Designing a nanobody against a BrnT family toxin

A phenylalanine juts from a helix of the target, a bacterial BrnT family toxin, in a patch of aromatic rings bordered by charged and polar side chains. The binder is a nanobody that covers this patch. Every structure and binding effect here is predicted by computer, and none is measured.

Target: MTRHSKKRLFPEPIEFDWDEGNADKNWIRHHVSQNEAEFVFFNEPKFVFNDATHSKNEKRFVCLGKTRQGRHLFVSFIIREQKIRVISARDMTTKEHQEFDKYEKENS

Starting binder: QVQLQESGGGLVQPGGSLRLSCAASGSLSDFNFVGWYRQVPGKERELVATIFGDDITNFADSARGRFTISRGNAKNTVYLQMNNLKPEDTAVYYCWSYDLNSRRSSTWGQGTQVTVSS

Structure prediction before any mutation:
Amino acid sequence: MTRHSKKRLFPEPIEFDWDEGNADKNWIRHHVSQNEAEFVFFNEPKFVFNDATHSKNEKRFVCLGKTRQGRHLFVSFIIREQKIRVISARDMTTKEHQEFDKYEKENS
Amino acid sequence: QVQLQESGGGLVQPGGSLRLSCAASGSLSDFNFVGWYRQVPGKERELVATIFGDDITNFADSARGRFTISRGNAKNTVYLQMNNLKPEDTAVYYCWSYDLNSRRSSTWGQGTQVTVSS
């Protein structure tokens, strides 16, 4: 029987890297709080993948997920010193929401 | 700062059940994720189950359908009911908490050993 290994896309246990550089910008730009961005990573379902378009100098990832209140977020992040550093957090576009719904249906 | 203490670990036969308890010293708010991670020697800790508030639960694929998680009436205790246990469930189980409102960091218990062996 062939062993199938599953590679993690972010560290566990989940820890976050917040500082002046990223603490407020998603609230200012998109009305997404740190609480909402963090909640998405602890909640299921979520879909995490590499973002090849922005991965030239640091590997960049995306988490698609839902907040406590059901808000559908797209969260761009990097891994730095074993912590998640949120780069951008915003509402999903219509296309992203459709892809998330397909994922949710397939994994429910 | 909250401190977490696990209990309920032990040795059990395959197919058996165990109930883990996690008691918090101090108040757990409704804005905490509380749950369980487990660790096999030589491997990273992995998520088993979490609960947020009274009703938002999440489970790893390996636990779904066999384990349940709940809070006690006083909200300072979290339970993991593990049914149909398998040898691959053998690990140290850690209670874990993450407070969205204040500390934004993990709090860990000391761990309790679960061994599933015939």
């Amino acid at each position: 029987m062939t062993r199938h290994s599953k590679k993690r896309l972010f560290p566990e246990p989940i820890e976050f890297d917040w500082d002046e550089g990223n603490a407020d910008k998603n609230w200012i730009r998109h009305h997404v709080s740190q609480n909402e961005a963090e909640f998405v990573f602890f909640n299921e379902p979520k879909f995490v993948f590499n973002d090849a378009t922005h991965s030239k100098n640091e590997k960049r990832f995306v988490c698609l997920g839902k907040t406590r209140q059901g808000r559908h977020l797209f969260v761009s992040f990097i891994i730095r010193e074993q912590k998640i550093r949120v780069i951008s957090a915003r509402d999903m576009t219509t296309k992203e929401h459709q892809e998330f719904d397909k994922y949710e249906k397939e994994n429910s | 700062q909250v401190q977490l203490q696990e209990s309920g670990g032990g040795l059990v036969q395959p197919g058996g059940s165990l109930r883990l308890s996690c008691a918090a010293s101090g108040s757990l708010s409704d804005f905490n994720f509380v749950g369980w991670y487990r660790q096999v020697p030589g491997k990273e800790r992995e998520l088993v189950a979490t609960i947020f508030g009274d009703d938002i639960t999440n489970f790893a694929d390996s636990a779904r359908g066999r384990f349940t998680i709940s809070r006690g009436n006083a909200k300072n205790t979290v339970y993991l009911q593990m049914n149909n246990l398998k040898p691959e469930d053998t690990a140290v189980y850690y209670c874990w908490s993450y407070d969205l409102n204040s500390r934004r960091s993990s709090t860990w218990g000391q761990g309790t050993q679960v061994t599933v062996s015939s």

Numbering runs sequentially along each chain, not by an antibody scheme. Each round mutates the incumbent, the best binder so far, and is judged against it.

Round 1. Would Phe52 to Glu, Asn58 to Arg and Ser106 to Thr make a stronger or a weaker candidate? Prediction: much weaker. In the incumbent's CDR2, Phe52 rests against target Phe39 and Arg68, and Asn58 lies along target Asn43 and Glu44, hydrogen bonding to the latter's backbone. Ser106, in CDR3, hydrogen bonds to target Glu15. The variant has no reliable placement, and the mutations cannot yet be judged separately.

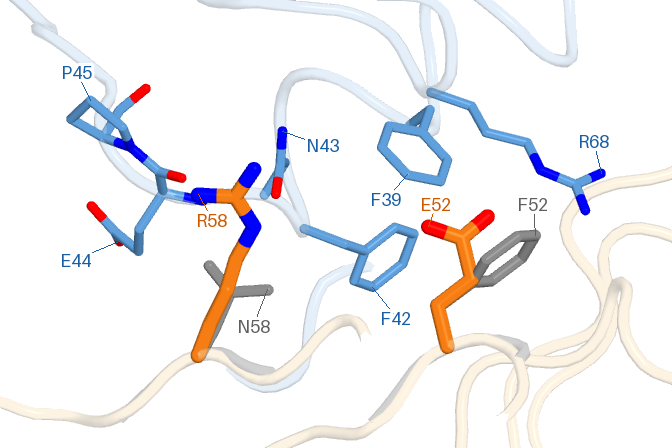
Asn58 to Arg and Phe52 to Glu, overlaid on the earlier pose near target Phe39, Glu44 and Arg68, with old side chains gray, new ones orange and target residues blue. Only one of the repeated predictions is pictured each time, with dashes for its possible hydrogen bonds; the description keeps to bonds found in a majority of the models.

Round 2. Is Phe52 to Glu alone good or bad news for binding? Prediction: very bad news. Again no dependable pose emerges, so this mutation could suffice to explain round 1. The starting design may rely on the ring's contact with target Phe39 and Arg68.

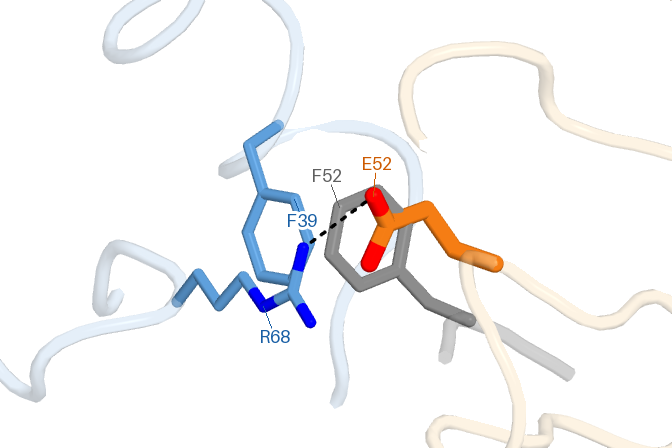
Phe52 to Glu, with target Phe39 and Arg68.

Round 3. Do Thr57 to Arg, Asn58 to Arg and Ser106 to Thr weaken or strengthen the association? Prediction: they strengthen it greatly. Thr57, in CDR2, had no lasting contact, whereas Arg57 lies against target Phe39 and hydrogen bonds to target Asn43. Arg58 gives up the backbone hydrogen bond but forms a salt bridge with target Glu12 and leans on target Phe42 and Glu44. Thr106 keeps the bond to target Glu15.

The pose shifts: binder Tyr37 gains a hydrogen bond to target Glu12, binder Leu100 meets target Asn35, and binder Tyr98 leaves target Phe16. Arginine's long stem and charged tip plausibly suit this aromatic and acidic surface, although Arg57 and Arg58 approach the like charges of target Arg68 and Lys46, respectively. No single mutation can take the credit, and all three pass into the new incumbent.

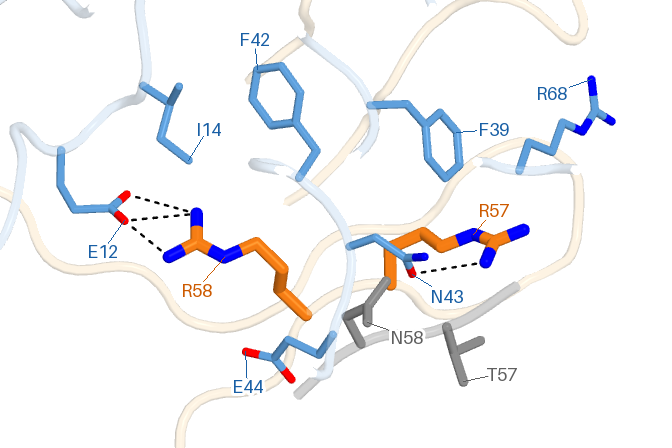
Asn58 to Arg and Thr57 to Arg, with target Glu12, Phe39, Phe42, Asn43 and Glu44.

Round 4. How does binding shift, if at all, with Phe52 to Met, Arg58 to Leu and Arg104 to Asp? Prediction: sharply downward. The variant cannot be placed with confidence. It removes the charge that paired Arg58 with target Glu12 and reverses the one that paired CDR3's Arg104 with target Glu38. Either could hurt, as could losing the ring at 52.

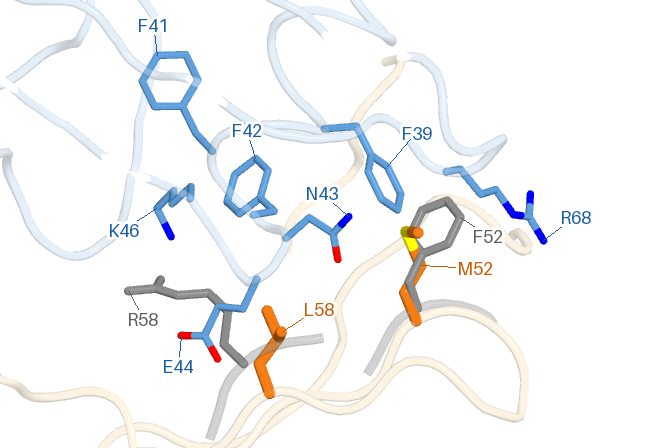
Arg58 to Leu and Phe52 to Met, overlaid on the earlier pose near target Phe39, Phe42, Glu44 and Arg68.

Round 5. What does Phe33 to Lys do to affinity? Prediction: it lowers it greatly. Phe33, in CDR1, nestles against target Phe39 and Phe42. The lysine variant has no trustworthy pose, and a flexible, charged chain is probably a poor substitute among those rings.

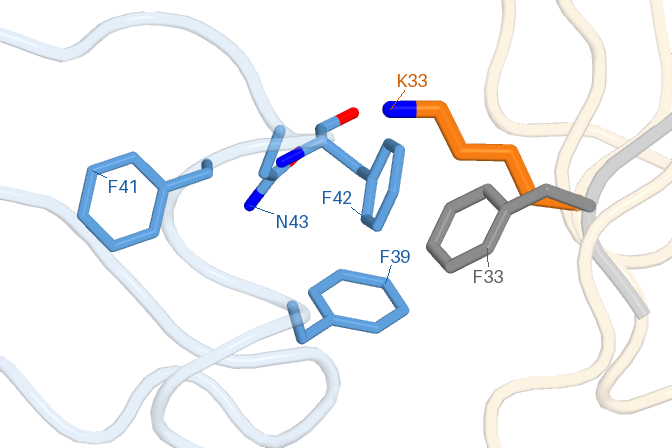
Phe33 to Lys, overlaid on the earlier pose near target Phe39 and Phe42.

Round 6. Would Phe52 to Gln make a stronger or a weaker candidate? Prediction: neither; it seems about equivalent. Gln52 only grazes target Phe39 and Arg68, while binder Phe31 now settles against Arg68, perhaps compensating. The incumbent keeps Phe52, though it apparently can do without the ring.

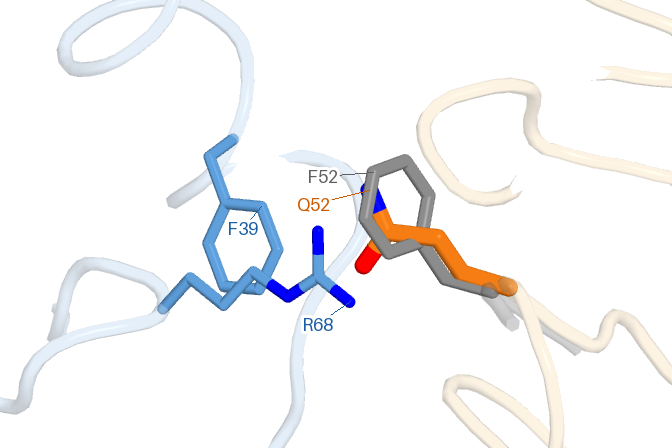
Phe52 to Gln, with target Phe39 and Arg68.

Round 7. Are Arg57 to Asn, Tyr98 to His and Thr106 to Asn good or bad news for binding? Prediction: very bad news. Asn57 trades arginine's contacts with target Phe39 and Asn43 for a hydrogen bond to the backbone of target Phe42. His98, in CDR3, still bonds to target Glu38 and touches Phe42, but loses tyrosine's packing against Glu38. Asn106 keeps the bond to target Glu15 and adds one to the backbone of target Ile14.

The pose moves, parting binder Arg58 from target Phe42 and breaking binder Arg104's bond to target Gln34. The new hydrogen bonds seemingly cannot repay these losses.

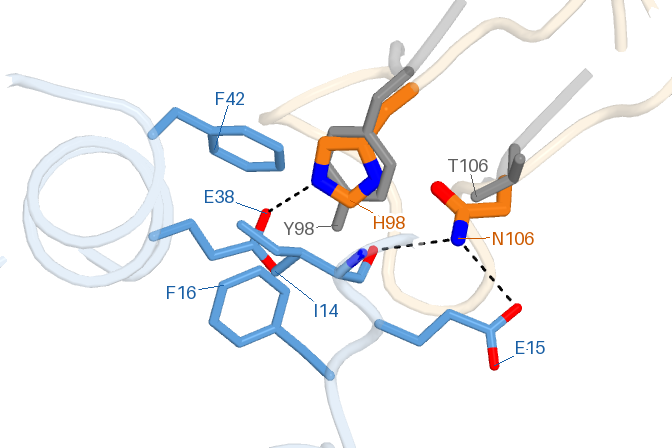
Tyr98 to His and Thr106 to Asn, with target Ile14, Glu15, Glu38 and Phe42.

Round 8. Do Asp30 to Gln, Arg57 to Tyr and Tyr98 to His weaken or strengthen the association? Prediction: they weaken it severely. No convincing pose remains. Asp30, in CDR1, only brushed target Arg68, so suspicion falls more on positions 57 and 98, though neither is tested alone.

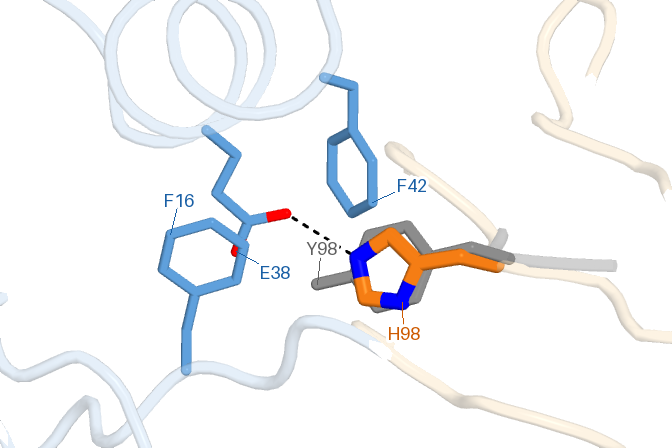
Tyr98 to His, with target Phe16, Glu38 and Phe42.

Round 9. How does binding shift, if at all, with Phe33 to Asn? Prediction: far downward. The small amide reaches target Phe42 but not Phe39. Binder Arg57 also loses target Phe39 and Asn43, and binder Phe52 loses target Arg68. New contacts elsewhere, such as binder Ile56 on target Phe39, do not make up for it. Phe33 seems to help seat CDR2 as well as making its own contacts.

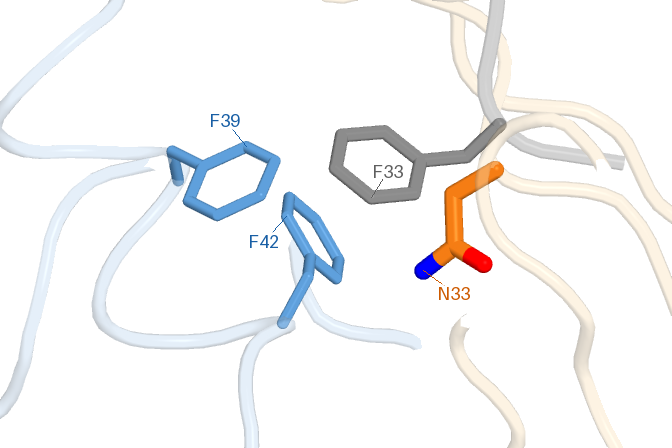
Phe33 to Asn, with target Phe39 and Phe42.

Round 10. What does Leu100 to Lys do to affinity? Prediction: it lowers it steeply. Like the leucine at this CDR3 position, lysine lies against target Asn35 and Glu38, and it even adds a hydrogen bond to Asn35's backbone. The contacts do not explain the drop.

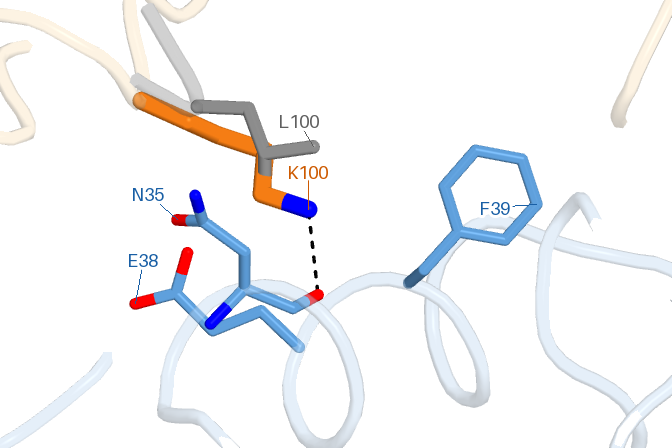
Leu100 to Lys, with target Asn35, Glu38 and Phe39.

Round 11. Would Arg104 to Val make a stronger or a weaker candidate? Prediction: weaker. Arg104 hydrogen bonds to target Gln34 and Asn35 and forms a salt bridge with target Glu38. Valine, short and uncharged, keeps no regular contact, which probably accounts for the loss.

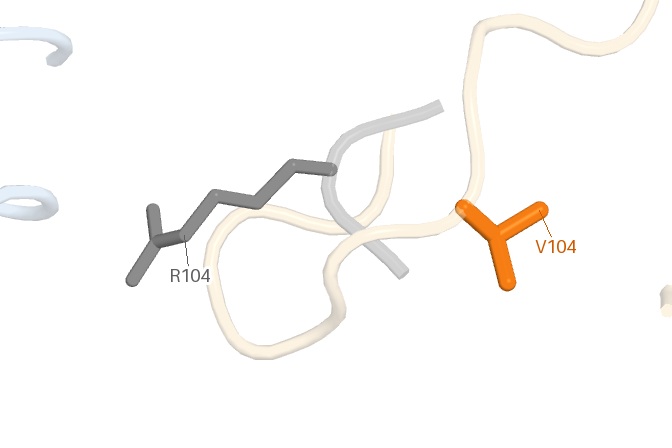
Arg104 to Val, with the old binder overlaid on the new pose and no target residue near enough to draw.

Round 12. Are Phe33 to Tyr, Arg57 to Lys and Phe59 to Gln good or bad news for binding? Prediction: very bad news. The variant finds no reliable pose. Tyrosine brings a hydroxyl toward target Phe39 and Phe42, lysine lacks the flat tip of the arginine beside target Phe39 and Asn43, and CDR2's Phe59 only skimmed target Glu44. Which change matters is unresolved.

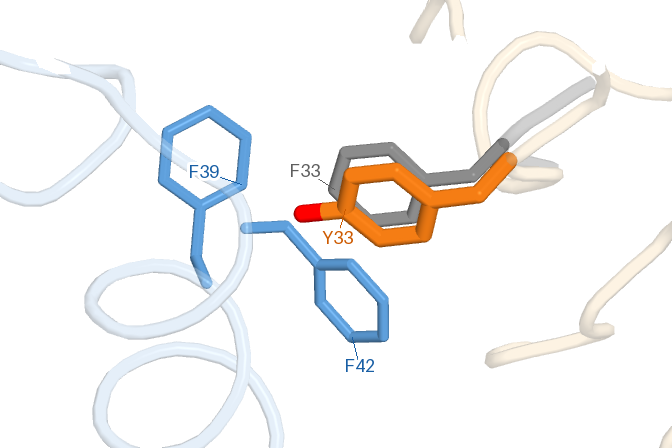
Phe33 to Tyr, with target Phe39 and Phe42.

Round 13. Do Phe33 to Leu, Arg58 to Asn and Arg104 to Ala weaken or strengthen the association? Prediction: they weaken it greatly. Placement is again uncertain. The central ring goes, along with the arginines that paired with target Glu12 and Glu38, so several losses may add up.

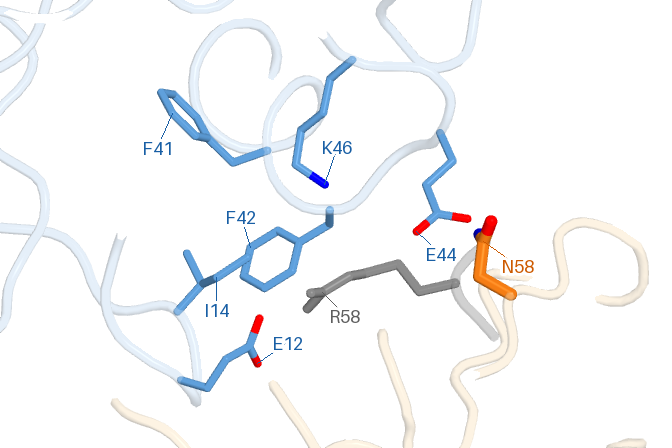
Arg58 to Asn, overlaid on the earlier pose near target Glu12, Phe42, Glu44 and Lys46.

Round 14. How does binding shift, if at all, with Arg58 to Asp? Prediction: sharply downward. No credible pose is found. Aspartate cannot replace the salt bridge and would put negative charge near target Glu12 and Glu44, where repulsion is likely.

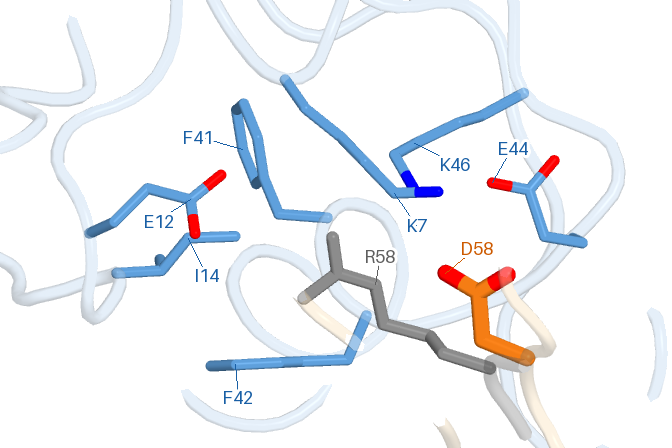
Arg58 to Asp, with target Glu12, Phe42, Glu44 and Lys46.

Round 15. What does Phe52 to Arg do to affinity? Prediction: it lowers it greatly. The variant has no dependable pose. Replacing the ring beside target Arg68, with binder Arg57 already nearby, probably crowds too much positive charge together.

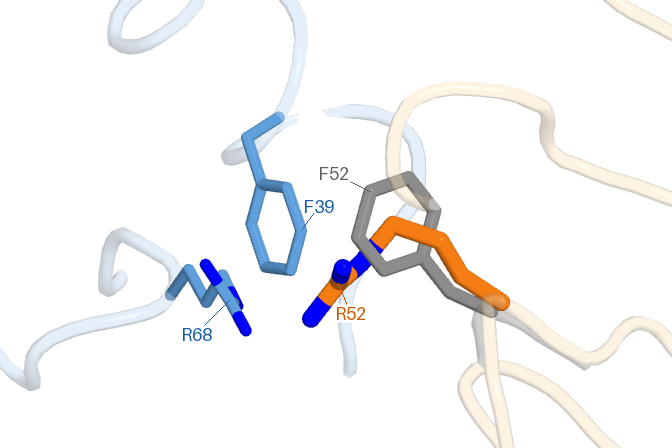
Phe52 to Arg, with target Phe39 and Arg68.

Round 16. Would Phe33 to Leu, Tyr98 to Arg and Leu100 to Phe make a stronger or a weaker candidate? Prediction: much weaker. Leu33 keeps target Phe42 but loses Phe39. Arg98 swaps tyrosine's hydrogen bond and packing with target Glu38 for a salt bridge, still touching Phe42. Phe100 spreads over target Glu38, Phe39 and Phe42, with a backbone hydrogen bond to target Asn35. These additions may not offset the missing rings at 33 and 98, but no mutation is isolated.

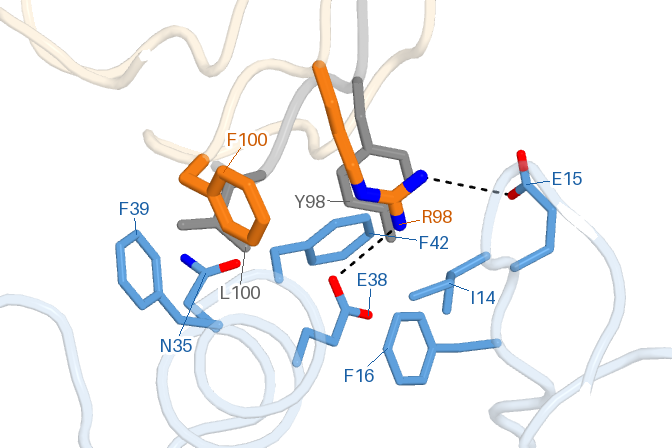
Tyr98 to Arg and Leu100 to Phe, with target Asn35, Glu38, Phe39 and Phe42.

Round 17. Is Phe52 to Pro good or bad news for binding? Prediction: very bad news. The variant cannot be reliably placed. Since glutamine was tolerated, losing the ring's contact with target Phe39 and Arg68 seems an insufficient reason; proline may distort the CDR2 backbone.

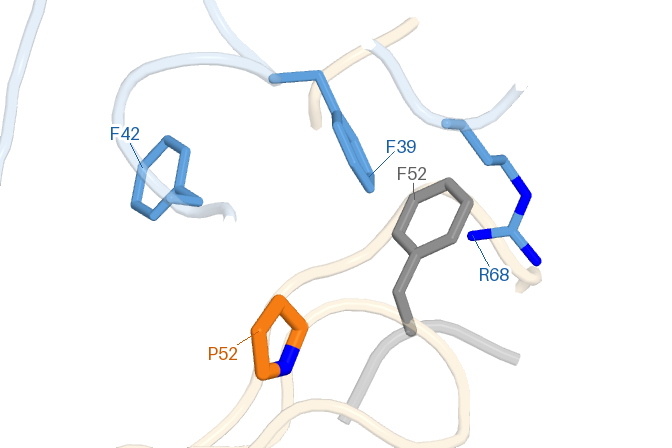
Phe52 to Pro, with target Phe39, Phe42 and Arg68.

Round 18. Does Phe52 to Glu weaken or strengthen the present incumbent's association with the target? Prediction: it strengthens it. Glu52 keeps contact with target Phe39 and forms a salt bridge with target Arg68, where the ring merely rested. It becomes the incumbent. The same mutation fared badly in rounds 1 and 2, both without Arg57. Glutamate may now ease the repulsion between binder Arg57 and target Arg68, or benefit from the shifted pose.

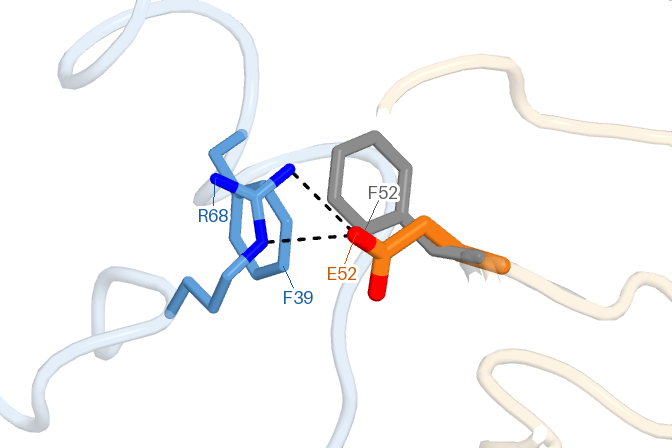
Phe52 to Glu, with target Phe39 and Arg68.

The best design overall carries Phe52 to Glu, Thr57 to Arg, Asn58 to Arg and Ser106 to Thr. It is predicted to bind far better than the start, with moderate confidence in the modelled interface.

Final binder: QVQLQESGGGLVQPGGSLRLSCAASGSLSDFNFVGWYRQVPGKERELVATIEGDDIRRFADSARGRFTISRGNAKNTVYLQMNNLKPEDTAVYYCWSYDLNSRRSTTWGQGTQVTVSS

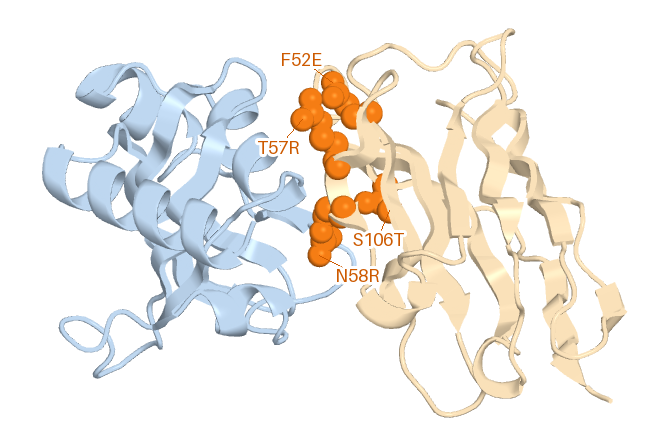
The final complex, with the target pale blue, the binder pale orange and side chains that differ from the start as orange spheres.

What does this target want from a binder? At the center, the predictions favor phenylalanine at binder position 33, against target Phe39 and Phe42. Binder Trp96 and Tyr98 also cover target Phe42, and binder Tyr37 and Trp108 meet target Pro13, though none of those four is mutated alone.

Around the center, they favor long, complementary charges: binder Arg58 for target Glu12, binder Arg104 for target Glu38 and its neighboring amides, and binder Glu52 for target Arg68. That glutamate helps only in the design already carrying Arg57, Arg58 and Thr106. Arg57 spans target Phe39 and Asn43, and Thr106 bonds to target Glu15, but their separate worth is unknown. Leucine is preferred to lysine at binder position 100.

In the binder, the predictions argue against lysine or asparagine at 33, arginine or proline at 52, aspartate at 58 and valine at 104. They also caution against trusting an extra hydrogen bond by itself, or assuming that a mutation behaves the same way once its neighbors change.